# Mutating a minibinder against a DUF4259 protein

The target is a bacterial DUF4259 domain-containing protein.

Target sequence: MGAWGTGNFENDEACDWLYEFGEQPTRGFLEKTLDAVYEDEYLESNIAVEVLAAIETIALIMGNSKENPPGLEDIDIDFETIKNSFDKALFDKAIKSINRILDKNDNELYELWEGDEDWENVVLDLRKRINELMNQN

Starting binder, 94 residues: QERRLSRSSRSEEKIEARILEFAYYYFELLQELKSFLKNGDPNSPETKKIRRRLRRFLRAFEEHPFSFSASSHEEMRPYFSFLYSSIQRALSSQ

Computed backbone of the complex, before any changes:
């Protein structure tokens, strides 16, 4: 995995995902990304990283991101249009996906970081921020 | 002191191994680029993706070298500096 930090966008897979999202920035693209977390019993790290990037993007669109993704300035996204499509079901799916990523079993990304507290705290903080958004609605 | 070093040495070895894995990833990506430029289509989606990732590494290194670990970055700095220079030259030569 090409990475330079523990942040949700501090790796190549997440940044390439954002580039692809920028070509078709829809709720459907976000949901398709999240749904991949359950396609196989073994969670591959590229899938987990893309899921985390998608959830951080949900937070970004809702005005609740802590990251400034590389390449965001090159993407023309209508945040208000996409934001209006968000609901509790999307946030609940995001929470379930985060919980799968925090489960050590059959999880390549968890194995890569081997309980690194910085990485785990980034993922736990994202879950907290999505919970806050869900409770506001 | 020596008990602290023993536990710290195990953590540092794991951090160093992870940092070396990331350095190896970009080194192998650079070799793959050279192969595609020589024997493949330089405008293929695969080659464009590799270039994009290598350029992203250069920018990340310039802004925040060794952001993963404060305790072991000094020993790894020459390896990343060599890798950075090698990638920079390869991308500049096109």

All structures and changes in binding described here are predicted, not measured.

## K14Y, R18E, F22Y and F68Y

Problem: Would you expect these mutations to destabilise the binder–target complex?

Solution: Yes, it is likely destabilised relative to the starting design, which remains our reference. Originally, R18 in the binder's first helix forms a salt bridge with target D116, while F22 and the loop residue F68 lie against target W113. The variant has no reliable pose. E18 plausibly repels target D116, though no mutation is tested alone.

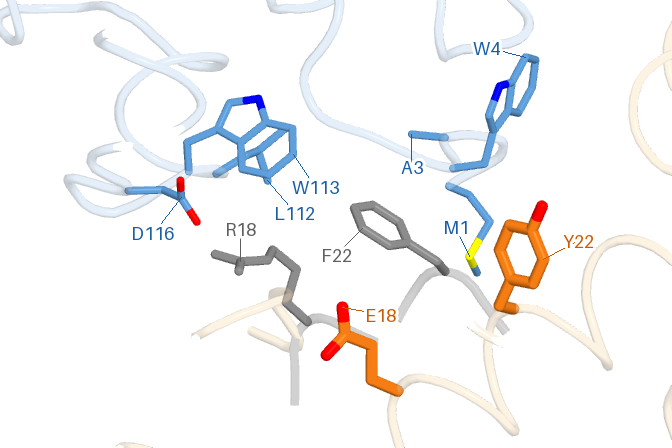
F22Y and R18E near target W113 and D116, with old side chains gray, new ones orange and target residues blue. In every panel, a dashed line is a polar contact in that particular model; a bond that most other predictions lack is treated as absent in the text.

## K14R, E21R, Y25L and R52L

Problem: Identify the impact of these mutations on binding strength.

Solution: Predicted strength falls sharply. In the reference, Y25 covers target M1 and G2, and R52, in the second helix, pairs with target D16. Leucine supplies neither ring nor charge, which may explain why the variant cannot be placed confidently.

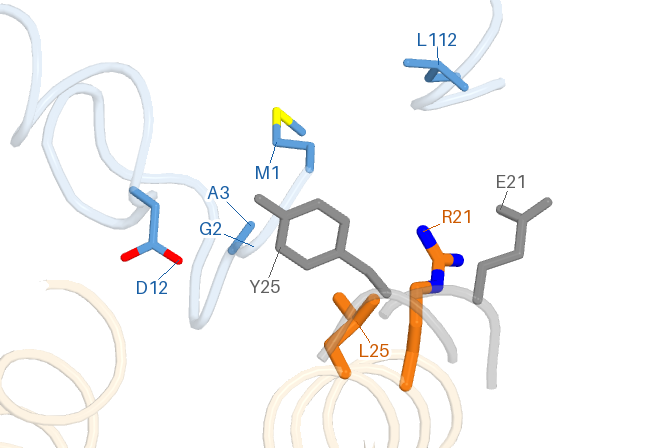
Y25L and E21R near target M1, G2 and L112.

## R18H, F22M, Y25D and F68M

Problem: What is the expected binding outcome of this variant?

Solution: Probably diminished binding, with an uncertain pose. It removes aromatic rings that rest on the target's N-terminal loop, along with the arginine that pairs with target D116. Any of these losses could matter.

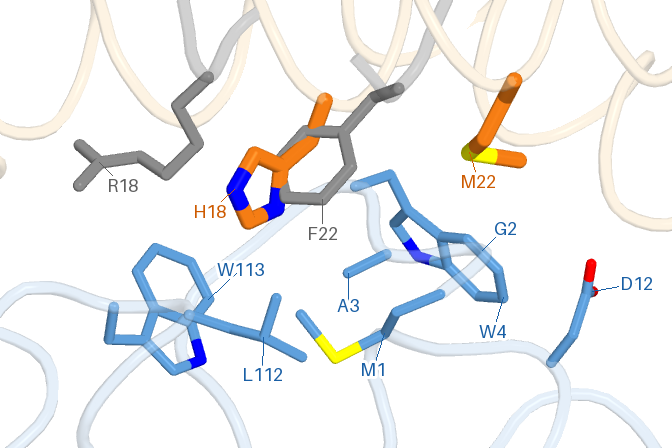
F22M and R18H near target M1, A3 and W113.

## R53H and A60T

Problem: Does this variant bind less or more avidly than the reference?

Solution: Less avidly, by prediction, and no dependable pose emerges. R53 forms salt bridges with target E13 and D16, and A60 sits against target W4. Histidine is mostly neutral and threonine bulkier than alanine, but their effects cannot be separated.

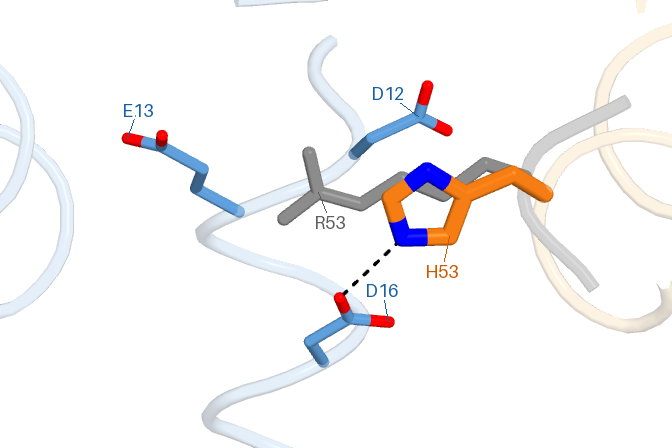
R53H near target D12, E13 and D16.

## A17R, E21H, Y24G and R53G

Problem: Consider these mutations. Do they raise, lower or preserve binding?

Solution: They raise predicted binding, and this variant becomes the reference. Positions 17, 21 and 24 previously make no lasting contact. Now H21 hydrogen-bonds to the backbone of target M1 and leans on target L112, R17 grazes target E111, and G24 stays clear. Y25 also takes over from Y26 in hydrogen-bonding to target D12.

Removing E21's negative charge may suit this acidic target, though the credit is shared. G53 merely brushes target D12, so the R53 salt bridges are dispensable here.

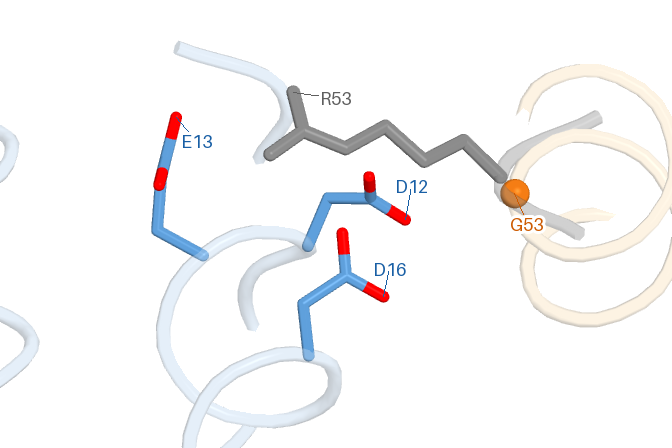
R53G near target D12, E13 and D16.

## F22Y, R56H, A70G and S71T

Problem: Does this variant enhance binding to the target?

Solution: No, it greatly reduces modelled binding and leaves the pose unresolved. R56 lies along target W4 and C15 while pairing with target D12 and D16, a job histidine is probably too short and too weakly charged to do. F22 also changes, whereas positions 70 and 71 only skim the target.

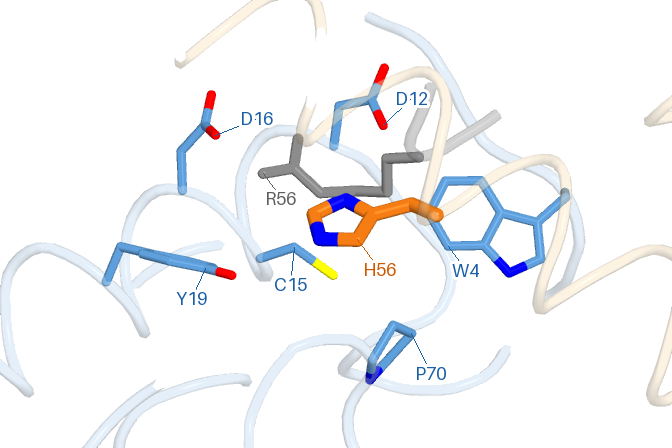
R56H near target W4, D12, C15 and D16.

## F22Y, R59K, A70P and F80M

Problem: Would you expect these mutations to destabilise the complex?

Solution: Yes, it is likely much less stable, with no convincing pose. In the reference, R59 pairs with target E73 and F80 touches target W4. Proline could disturb the binder's third helix. F22Y recurs, adding a hydroxyl at a largely nonpolar contact, but again it has company.

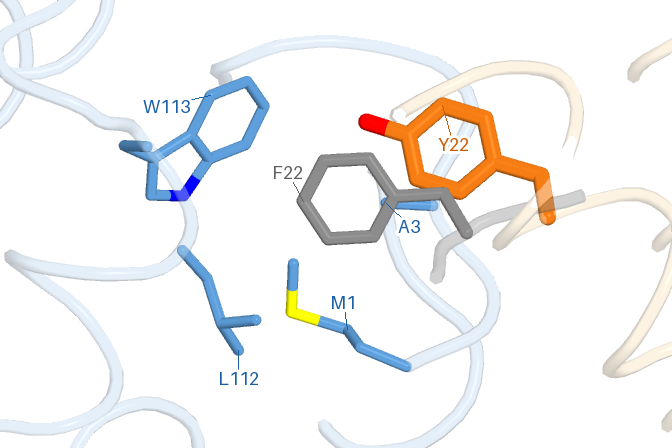
F22Y near target M1, A3 and W113.

## F22W

Problem: Identify the impact of F22W on binding strength.

Solution: Computed strength drops steeply, and this mutation alone is responsible. F22 nestles among target M1, A3 and W113, whereas W22 yields no trustworthy pose. Since the tyrosine and methionine variants also fare worse, the site seems to prefer phenylalanine's particular size and shape.

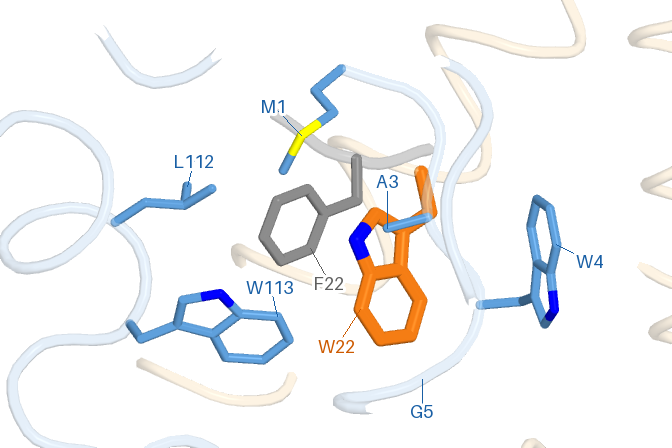
F22W near target M1, A3, W4 and W113.

## Y26T and F80I

Problem: What is the expected binding outcome of this pair?

Solution: Probably much diminished binding. Y26 lies across target G2, W4 and D12, and F80 also meets target W4. Shorter, branched side chains presumably cannot replace those broad rings, and the binder's placement becomes uncertain.

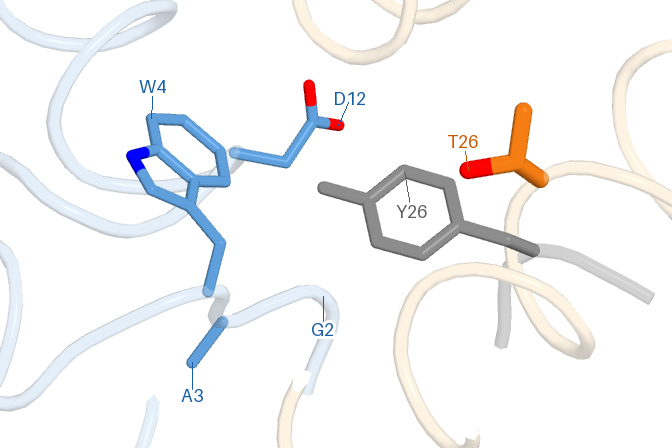
Y26T near target G2, W4 and D12.

## H21Q and F68G

Problem: Can you tell me whether this variant binds less or more avidly than the reference?

Solution: Far less avidly, the prediction says, and without a settled pose. Glutamine can hydrogen-bond but lacks the ring that H21 sets against target L112. Glycine removes the side chain touching target W4 and may loosen the binder's loop. Either could be responsible.

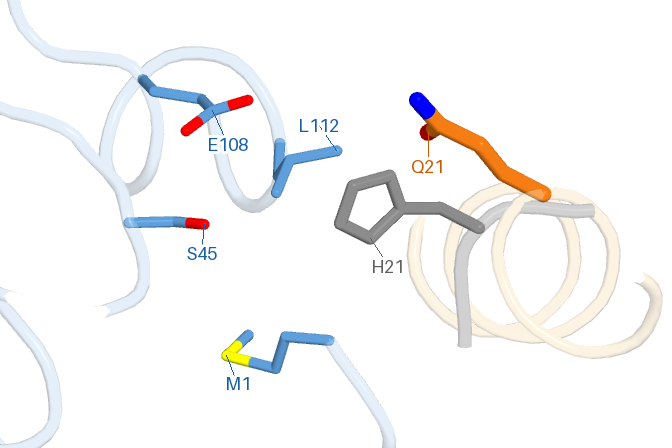
H21Q near target M1 and L112, with the variant laid onto the reference pose.

## Y26N

Problem: Consider Y26N. Does it raise, lower or preserve binding?

Solution: It lowers predicted binding considerably, and no firm pose remains. Asparagine is polar but cannot cover target G2, W4 and D12 as tyrosine does. Together with the threonine variant, this suggests that a hydrogen-bonding group alone is insufficient.

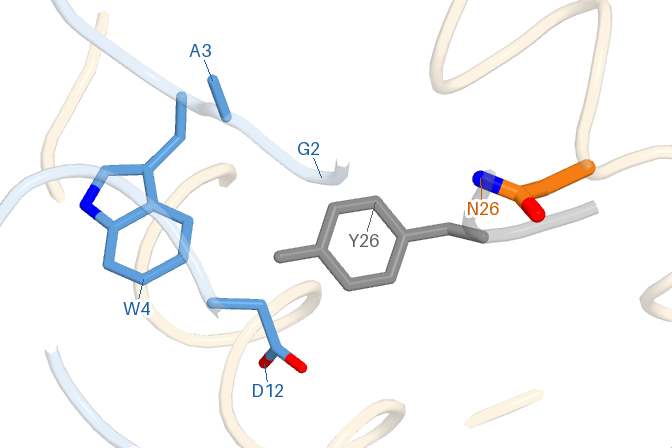
Y26N near target G2, W4 and D12, overlaid on the reference pose.

## A23L

Problem: Does the A23L variant enhance binding?

Solution: Yes, it enhances modelled binding and becomes the reference. Neither alanine nor leucine has a steady target contact here, so direct contacts do not explain the gain. Leucine may adjust packing within the binder.

Elsewhere, Y26 gains a hydrogen bond to the backbone of target G2, K49 meets target D16, and R18 settles against target L112. R18's hydrogen bond to the backbone of target E114 disappears, as does R59's salt bridge with target E73.

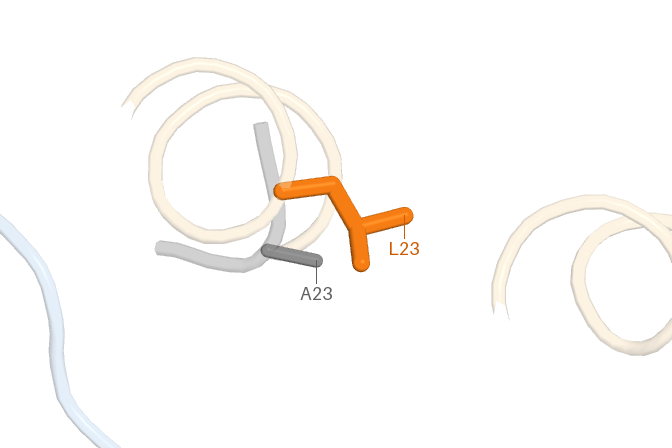
A23L, with no target residue close enough to be drawn.

## Y25E, Y26L, R52L and G53E

Problem: Would you expect these mutations to destabilise the complex?

Solution: Yes, likely severely, and the pose is indeterminate. Both tyrosines lose the rings and hydroxyls with which they engage target G2 and D12, and the arginine resting on target Y19 is gone. The new glutamates may also be repelled by target D12.

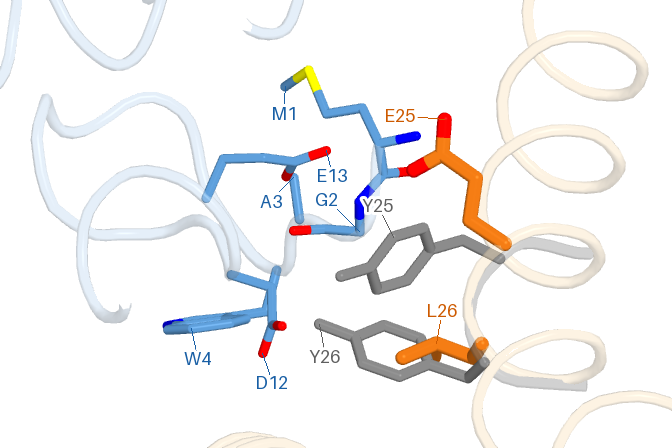
Y25E and Y26L near target G2, D12 and E13, overlaid on the reference pose.

## L5D, Y26M, K38R and F68G

Problem: Identify the impact of these mutations on binding strength.

Solution: Predicted strength decreases greatly, and the binder shifts. M26 loses tyrosine's hold on target G2, and G68 loses phenylalanine's contact with target A3 and W4. Positions 5 and 38 make no stable contact before or after. R18 and H21 leave target L112, and new contacts from F22 to target W4 and R56 to target D16 apparently fail to compensate.

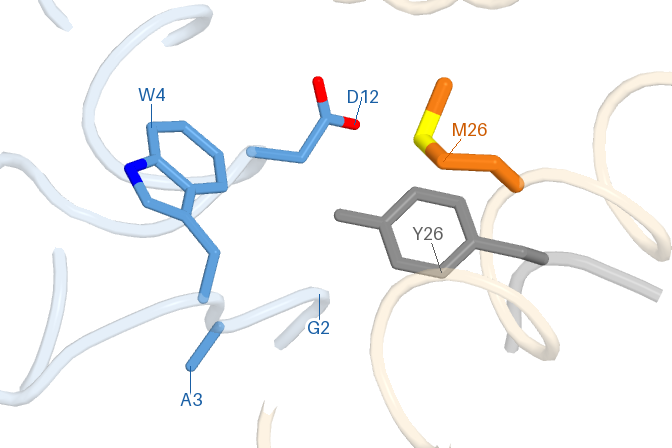
Y26M near target G2, W4 and D12.

## R18F and R56K

Problem: What is the expected binding outcome of this pair?

Solution: Probably far weaker binding, with no credible pose. Phenylalanine cannot keep R18's salt bridge to target D116. Lysine keeps R56's charge but lacks the flat, forked tip that may help arginine engage both target D12 and D16. Neither mutation is isolated.

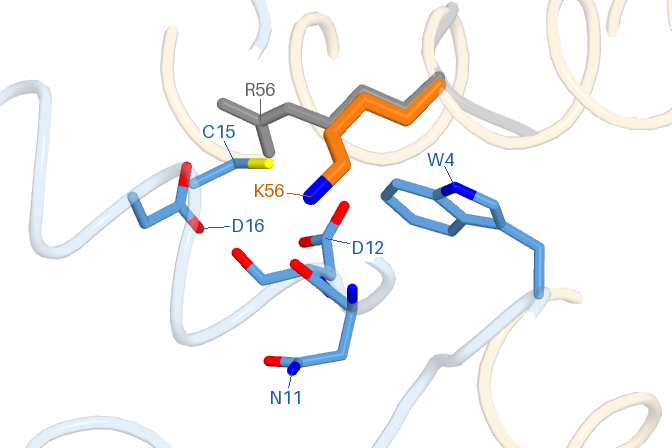
R56K near target W4, D12 and D16, overlaid on the reference pose.

## P45K and K49Y

Problem: Does this variant bind less or more avidly than the reference?

Solution: More avidly, by prediction, so both mutations are kept. In the second helix, P45 makes no lasting contact, whereas K45 forms salt bridges with target E20 and E23. K49 touches only target D16, while Y49 spreads over target D16, Y19 and E20, hydrogen-bonding to the last. Together they plausibly extend the interface along this acidic helix.

Elsewhere, R17 pairs with target E114 and F22 trades target M1 for W4, while R18 lets go of target L112.

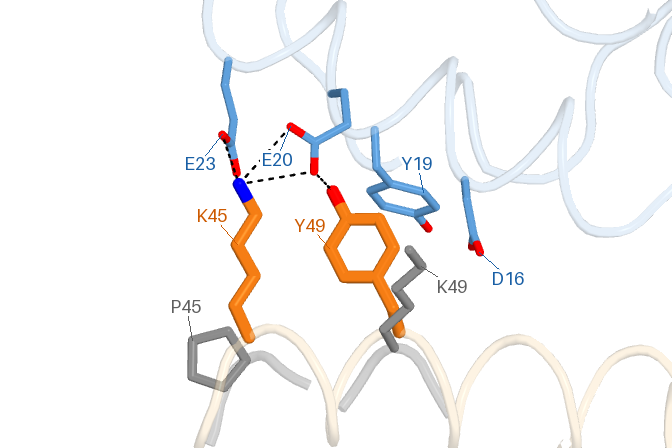
K49Y and P45K near target D16, Y19, E20 and E23.

## What the target wants

The best design carries A17R, E21H, A23L, Y24G, P45K, K49Y and R53G. It has a confidently modelled interface and is predicted to bind far better than the start.

Final binder: QERRLSRSSRSEEKIERRILHFLGYYFELLQELKSFLKNGDPNSKETKYIRRGLRRFLRAFEEHPFSFSASSHEEMRPYFSFLYSSIQRALSSQ

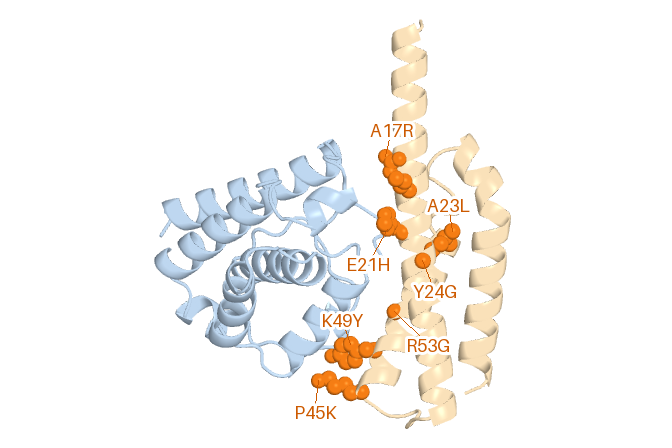
The final complex, with target pale blue, binder pale orange and side chains that differ from the start as orange spheres.

The predictions favor aromatic side chains over the target's N-terminal loop: binder F22 on target G2, A3 and W4, and binder Y25 and Y26 hydrogen-bonding to target D12 and G2, respectively. Nearby, binder H21 meets target L112, and the small binder A60 meets target W4.

Around this core, they favor positive charges facing the target's acids: binder R17 with target E114, R18 with D116, K45 with E20 and E23, and R56 with D12 and D16. Binder Y49 and R52 cover target Y19, and leucine at binder position 23 appears to help indirectly.

They most clearly disfavor tryptophan at binder position 22 and asparagine at 26. Combined mutations also caution against acids at binder positions 18, 25 and 53, and against replacing R56 or F68, although F68 makes no steady target contact in the final model.